Designing a nanobody against a thioredoxin-like protein

The target, a thioredoxin-like fold domain-containing protein from Candidatus Micrarchaeota: MDPIFIEVITSPNCPHSPKALKVAREIITKCKFPVILQESSIITEEGQIRAYEFNVDSTPAILINGRVAFVGVPTADELRNAVMEVKEKEEDRNTYFF

The starting binder, a 124-residue nanobody: QVQLQESGGGLEQAGDSLRLSCAASGLTSSKYLIGWFRQAPGKEREFVAYINTQLDFTYYTNSVKGRFTISRDNAKNTVYLQMNSLKPEDTAVYYCARIVPRPGSTRPGLKYYWGQGTQVTVSS

Predicted structure:
């Protein structure tokens, strides 16, 4: 079972970026499956490239498995539900041919 | 190019401890994401644990939580997996992997750069 990947694109001096990271950390501890979390700050060249690649114009943005799920700070329940939706689609794909 | 080499596998008794090492060469940053995975005979490779050095964060799958600890040596670009209270079901080939986001211009998700693996066998 592959981990679910959450990427939070952030900027320095953005008061909402730390809040988005906090929400992401909170839901990871509650999932019954592995979730990998990474921050991509636009202060770095790597973070700028990530934002460009996904057409992220505003921070924070939260990506789940390489798709933008939120721009801004979701609630923990909103993020958990989005993660669960991705998890269920991955499981449905694995069982499609039954 | 990052190269990974696992070491420290062997034959242990149930209840014993073992420490695996993942030596990483070619890392250009002290900020990285390295995970441990395992594959038992006839089973798919499964996630065990990871360390994210950027966020100072570790995560463990439920079956190893409280028994296994992932850590790093700041000077050596080496990640360790300390395995305590070993059980026969921990028997597997253990792999470390560097975990890197795929570029947005390709298939989305993660790319894994795998080591060669080290065998851990736990007898009852």
């Amino acid at each position: 079972m592959d981990p679910i990947f959450i990427e939070v694109i952030t900027s320095p001096n953005c008061p909402h970026s730390p809040k988005a990271l906090k929400v992401a950390r909170e839901i990871i501890t509650k999932c019954k499956f592995p979730v990998i979390l990474q921050e991509s700050s636009i202060i770095t060249e790597e973070g700028q490239i990530r934002a460009y690649e996904f057409n992220v114009d505003s921070t924070p943005a939260i990506l789940i498995n390489g798709r933008v799920a939120f721009v801004g700070v979701p609630t923990a329940d909103e993020l958990r539900n989005a993660v669960m939706e991705v998890k269920e689609k991955e499981e449905d794909r694995n069982t499609y041919f039954f | 190019q990052v190269q990974l080499q696992e070491s420290g596998g062997g034959l242990e008794q149930a209840g014993d401890s073992l420490r695996l090492s993942c030596a990483a060469s070619g890392l250009t940053s002290s900020k990285y994401l390295i995970g441990w995975f395992r594959q038992a005979p006839g089973k798919e490779r499964e996630f065990v644990a990871y360390i994210n050095t950027q966020l100072d964060f570790t995560y463990y799958t439920n079956s190893v939580k409280g028994r296994f600890t992932i850590s790093r040596d700041n000077a050596k670009n080496t990640v360790y997996l300390q395995m305590n209270s070993l059980k026969p079901e921990d028997t597997a080939v253990y792999y470390c992997a560097r975990i890197v986001p795929r570029p947005g211009s390709t298939r989305p998700g993660l790319k894994y750069y795998w080591g060669q693996g080290t065998q851990v066998t736990v007898s009852s």

Numbering runs sequentially along each chain, with no antibody scheme. All structures and binding outcomes here are computed, and none has been tested by experiment.

The site centres on the target strand from V35 to S40 and on F5 in another strand. From the binder's CDR2, Y50, N52 and Q54 hydrogen bond to the backbone of the first strand, while F57 and Y59 rest against the target's helical I28. Binder L33, P101 and L110 cover target F5 and I36, and the CDR3 backbone reaches target R50 and E53. Every change is made in the binder, on the best version so far, called the working design.

The first step changes Y to Q at position 50 and P to I at position 103, and the predicted binding call is a large loss. The tyrosine had bonded to the backbone of target V35 and L37, whereas the proline only grazed the target. The variant cannot be placed reliably, but the missing tyrosine seems the likelier cause.

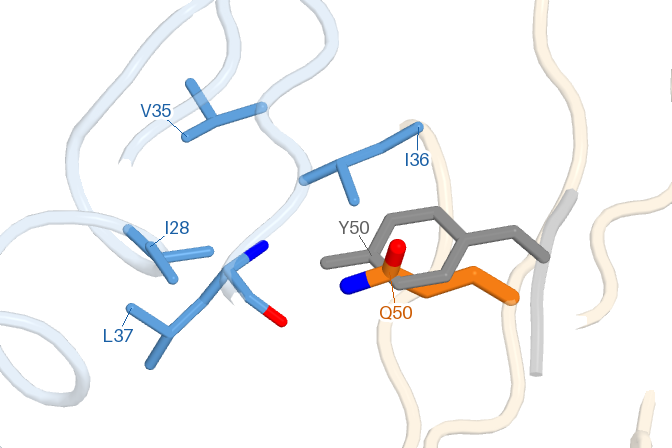
Y to Q at position 50, with the old side chain gray, the new one orange, and target I28, V35, I36 and L37 blue. These views use one predicted model apiece and draw its polar contacts as dashes; a bond that most other predictions lack is treated as absent in the text.

With Y to G at position 50, L to Y at position 55 and P to V at position 101, the binder is predicted to bind far worse. All three original residues touched the central target strand, and glycine leaves no side chain to do so. No dependable pose emerges, and the changes cannot be separated.

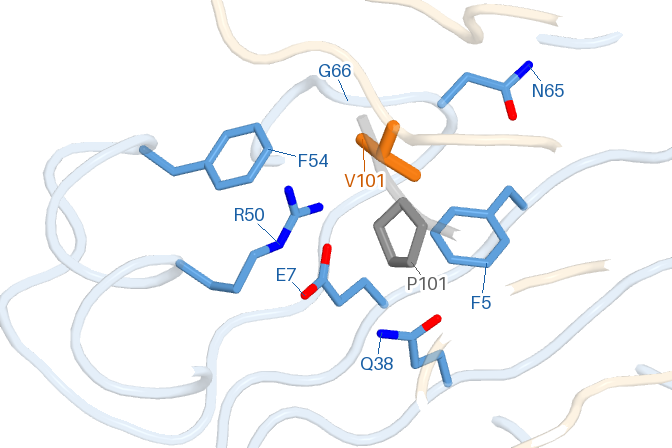
P to V at position 101, near target F5, Q38 and R50.

Pairing Y to W at position 50 with Y to R at position 112 gives a large loss in predicted affinity. Again the pose is uncertain. Binder Y112 only brushed target P3, and tryptophan lacks the hydroxyl of Y50, so an aromatic ring alone may not suffice there.

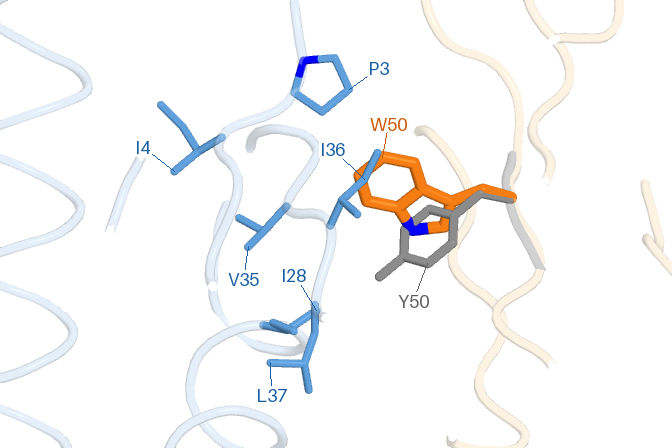
Y to W at position 50, with the variant laid onto the earlier pose, near target V35, I36 and L37.

For Y to T at position 50 and G to K at position 109, the computed call is a large loss. There is no trustworthy pose to inspect. Threonine's hydroxyl probably falls short of the target backbone, and lysine may crowd target F5 and N65, which the glycine skimmed.

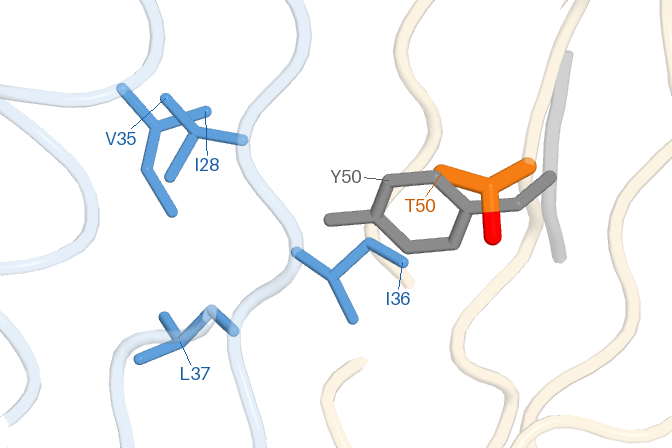
Y to T at position 50, near target I28, V35, I36 and L37.

After K to N at position 31, T to G at position 106 and R to P at position 107, the binder ends up binding better in the model. None of the old residues held a steady contact. Now binder G106 makes a backbone-to-backbone hydrogen bond with target G66 and binder P107 lies against target R67, while N31 stays free. A flexible glycine beside a rigid proline may help the loop turn against this surface. All three changes are carried forward.

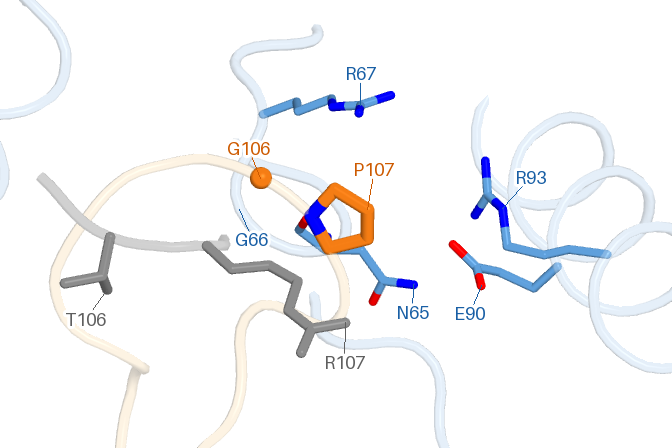
T to G at position 106 and R to P at position 107, with the old binder laid onto the new pose, near target G66 and R67.

Changing L to T at position 33 alone gives a gain in predicted affinity. Leucine touched only target I36, whereas threonine touches F5 and I36 and hydrogen bonds to Q38. Its methyl and hydroxyl seem well matched to a hydrophobic patch with a polar rim. The pose shifts, bringing binder S29 onto target E46 and binder N31 onto target Q38, while binder N52 and Y59 give up bonds to the target backbone. This becomes the working design.

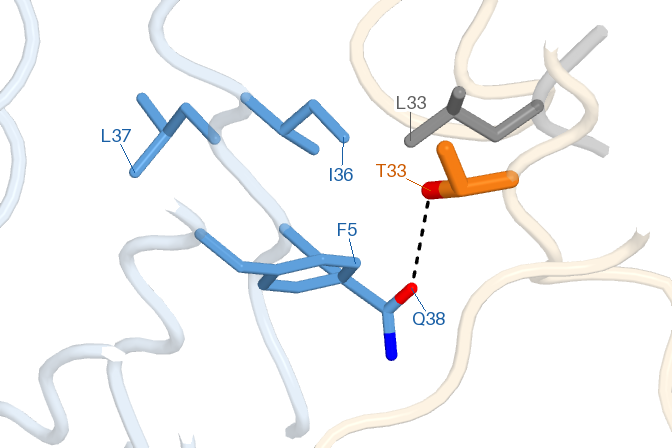
L to T at position 33, near target F5, I36 and Q38.

The predicted call for T to L at position 33 and P to R at position 107, both reversions, is a large loss. The pose shifts and the new CDR1 contacts with target Q38 and E46 disappear. The proline, which by now leaned on target R93, gives way to an arginine with no steady partner. Since this loss exceeds the previous gain, the proline probably contributes too.

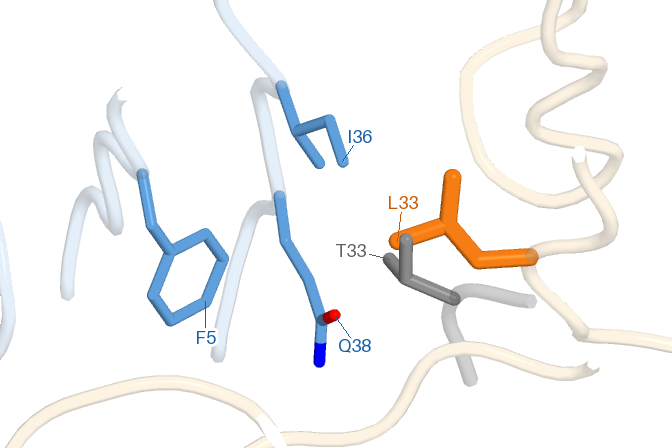
T to L at position 33, near target F5, I36 and Q38.

As for L to Y at position 55, Y to F at position 59 and S to L at position 105, the binder is expected to bind about as well as before. Binder Y55 trades packing on target L37 and Q38 for contact with R25 and a hydrogen bond to E39. Binder F59 spreads from target P34 onto K32 and F33, but position 105 loses its backbone bond to target R67. These exchanges may cancel, and none is kept.

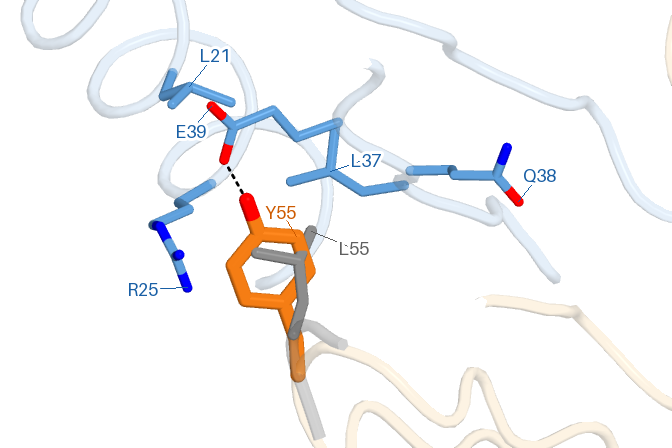
L to Y at position 55, near target R25, L37 and E39.

The variant with T to I at position 33 and P to I at position 101 shows a large loss in computed affinity. Binder I101 still touches target F5 but drops the backbone bond to R50, and binder I33 reaches only target I36. The pose shifts much as it did with leucine at 33. Isoleucine branches like threonine, which suggests that the hydroxyl or the smaller size is what counts.

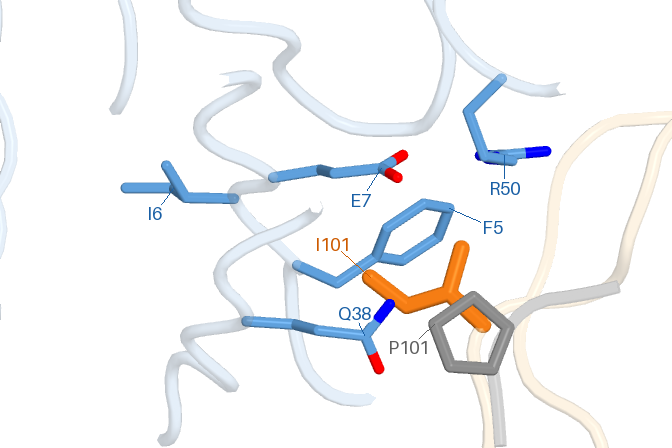
P to I at position 101, with the old binder laid onto the new pose, near target F5, Q38 and R50.

For Y to I at position 112, the predicted call is a loss. The tyrosine just skimmed target D2 and P3, and isoleucine has no steady contact. Elsewhere binder T33 leaves target F5 while CDR3 gains bonds to target R67, so the contacts do not readily explain the result.

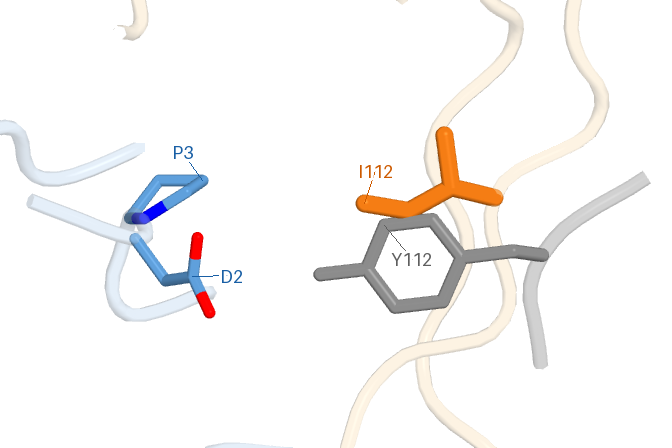
Y to I at position 112, near target D2 and P3.

With F to L at position 57 and G to A at position 109, the binder is predicted to bind better. The phenylalanine spanned target R25, I28 and L37; leucine keeps only L37, and binder Y59 takes up target I28. Where glycine hardly touched, binder A109 bonds backbone to backbone with target N65, and the backbones of binder R102 and G104 engage target R67. Alanine may steady the loop, though neither change is tested alone. Both join the working design.

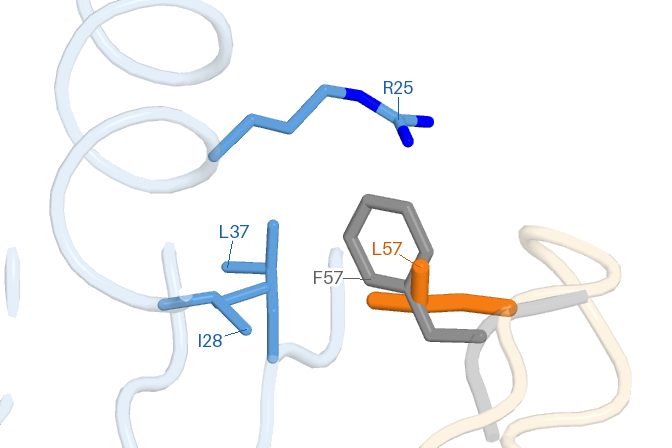
F to L at position 57, near target R25, I28 and L37.

The next step, L to F at position 110, gives a loss in modelled affinity. Leucine sat against target F5 and N65, and phenylalanine keeps only F5. The pose shifts and CDR1 loses packing on target F5, Q38 and E46, as though the larger ring levers the binder out of position.

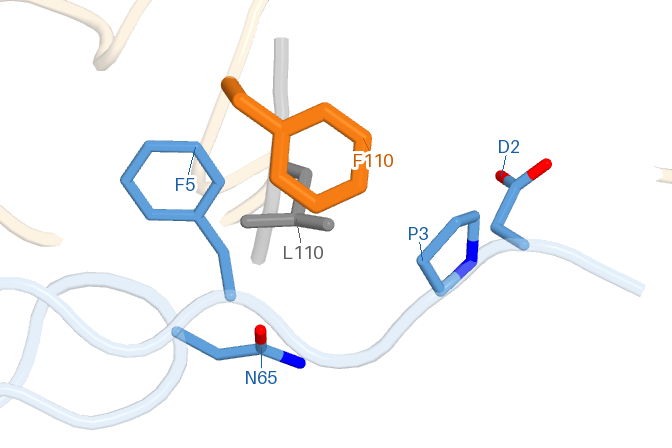
L to F at position 110, near target P3, F5 and N65.

The computed call for P to V at position 101 and R to A at position 102 is essentially no change. Valine keeps the contact with target F5 and adds a backbone bond to R50, while alanine loses the backbone bond to target R67 and merely grazes F54. Neither original side chain seems essential, and the working design stays as it is.

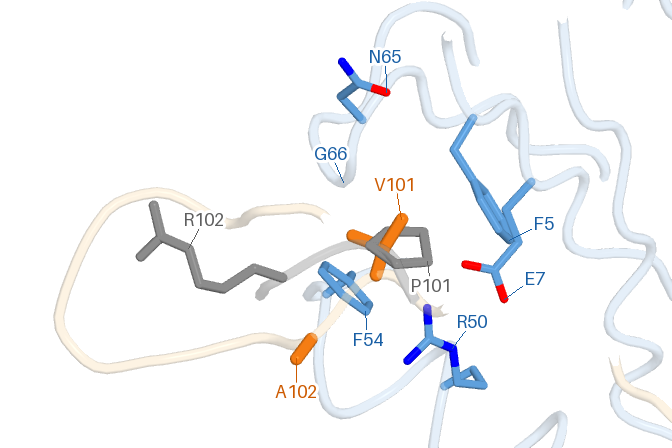
P to V at position 101 and R to A at position 102, near target F5, R50 and F54.

After Y to F at position 50, P to Y at position 103 and P to W at position 107, predicted binding ends up far worse. Binder F50 still lies on target V35 and I36 but cannot hydrogen bond to the strand. Position 103 keeps its contacts with target E53 and F54, while binder W107 swaps a backbone bond to target R67 for packing on R93 and N94. The lost hydroxyl is a likely cause, although the prolines may matter too.

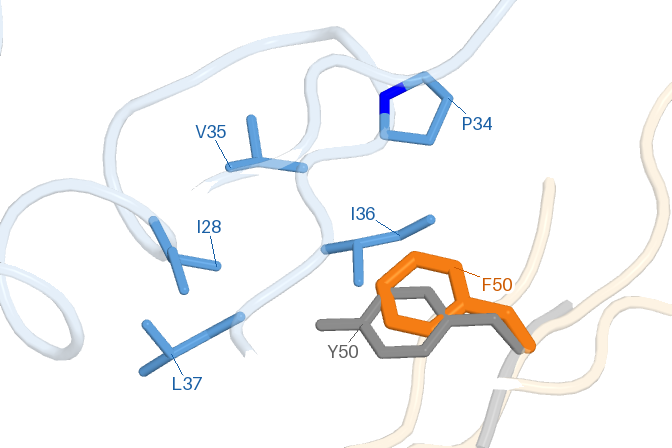
Y to F at position 50, near target P34, V35, I36 and L37.

Combining Y to L at position 50, P to S at position 108 and A to E at position 109 gives a large loss in predicted affinity. Leucine touches target P3 and I36 without bonding to the strand, and serine abandons the proline's seat on target N65, R67 and V86. Binder E109 exchanges the backbone bond to target N65 for a salt bridge with R67, apparently too little to compensate.

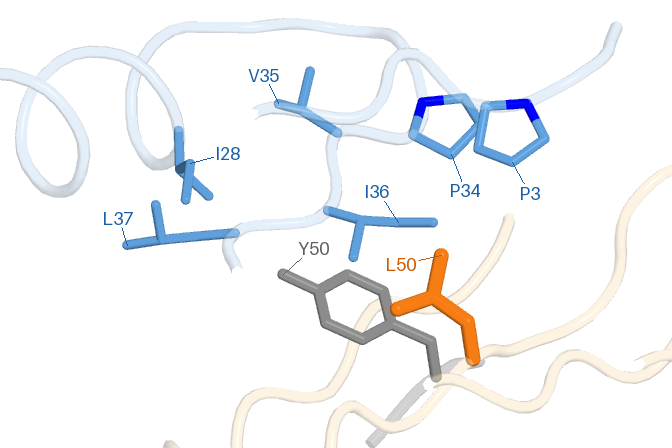
Y to L at position 50, near target P3, V35, I36 and L37.

For N to K at position 31 and L to I at position 55, the modelled call is a large loss. Lysine keeps the bond to the target's E39 backbone but leaves Q38. Isoleucine touches only target L37, where leucine also covered Q38 and E39. Binder T33 loses its bond to target Q38 as well, so a loosened hold on that glutamine may be responsible.

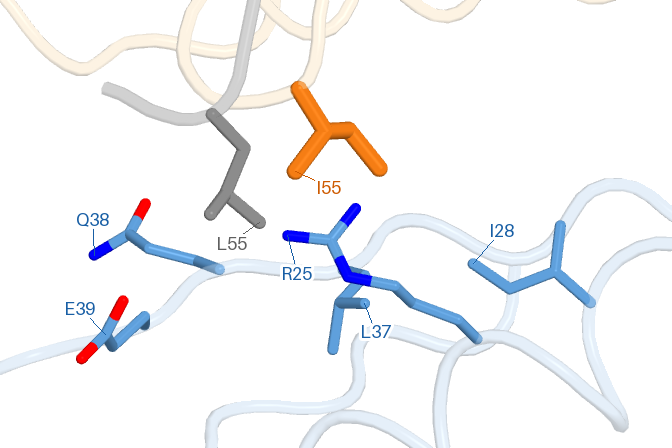
L to I at position 55, near target L37, Q38 and E39.

As for Y to I at position 50 and Y to L at position 59, the binder is expected to bind far worse. Isoleucine rests on target P3 and I36, with the tyrosine's bonds to V35 and L37 gone, and position 59 slides from target I28 toward V35. Hydrophobic contact again seems a poor substitute for those bonds.

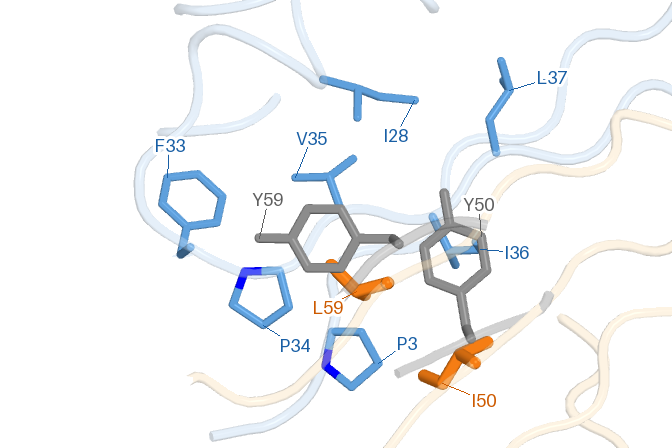
Y to I at position 50 and Y to L at position 59, near target I28, P34, V35 and I36.

The variant with L to V at position 57 and I to V at position 99 shows a loss in computed affinity. Binder V99 still touches target F5 and I36, but binder V57 loses target L37 and only brushes R25 and I28. The shorter reach at 57 may be to blame, though binder A109 also loses its bond to target N65.

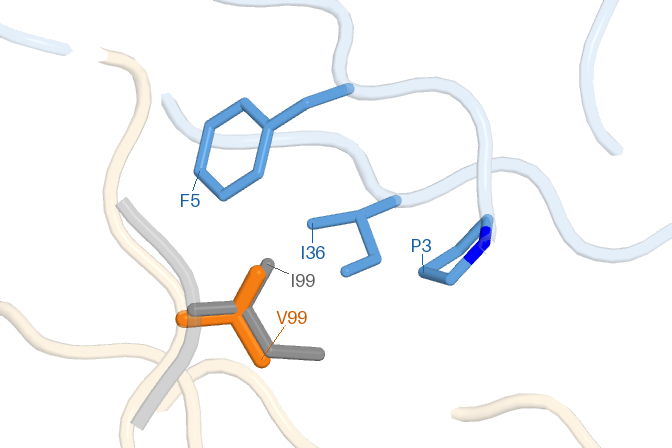
I to V at position 99, near target P3, F5 and I36.

The predicted call for L to Y at position 57 and P to T at position 103 is a loss. Tyrosine sits on target I28 instead of L37, and binder Y59 loses I28, suggesting that the two rings compete. Threonine keeps the proline's contact with target F54 but loses E53. Either change could account for the result.

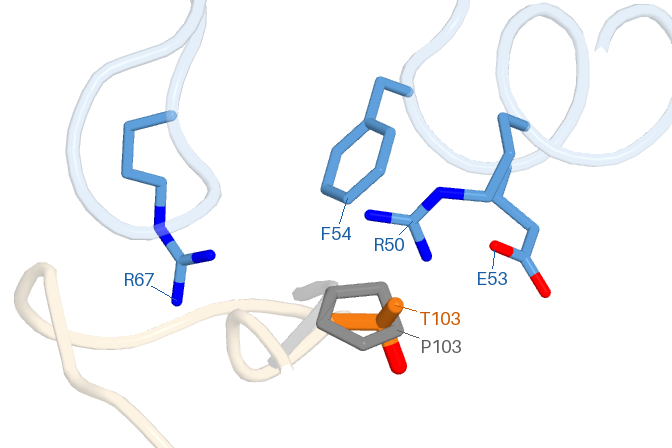
P to T at position 103, near target E53 and F54.

The best design overall is the working design from the eleventh step, predicted to bind far better than the start and with a confidently modelled interface. It carries K to N at position 31, L to T at 33, F to L at 57, T to G at 106, R to P at 107 and G to A at 109.

Its sequence: QVQLQESGGGLEQAGDSLRLSCAASGLTSSNYTIGWFRQAPGKEREFVAYINTQLDLTYYTNSVKGRFTISRDNAKNTVYLQMNSLKPEDTAVYYCARIVPRPGSGPPALKYYWGQGTQVTVSS

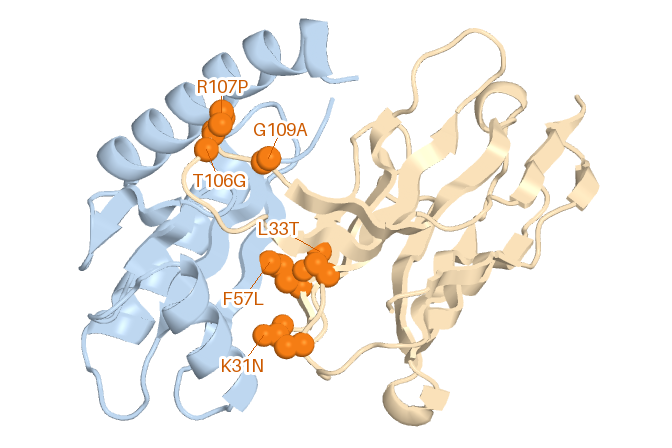
The final complex, with the target pale blue, the binder pale orange and the side chains that differ from the start as orange spheres.

The predictions favor a binder that both covers and hydrogen bonds to the target strand from V35 to E39. Tyrosine at binder position 50 does both, and every variant lacking it fares far worse, although each carries other changes. At binder position 33 they favor a small, polar threonine that touches target F5 and I36 while bonding to Q38, the only gain traced to a single change. Binder N31, N52 and L55 also gather around that glutamine, and leucine at 57 reaches target L37 while seeming to leave room for binder Y59.

In CDR3, the predictions favor aliphatic side chains at 99, 101 and 110 over target F5, and a compact G106, P107, P108 and A109 segment that offers its backbone to target N65 and R67. Positions 101 and 102 tolerate valine and alanine together. The changes they argue against are replacing the tyrosine at 50, putting leucine or isoleucine at 33, enlarging 110 to phenylalanine, swapping the peripheral tyrosine at 112 for isoleucine, and stripping away the binder's contacts around target Q38.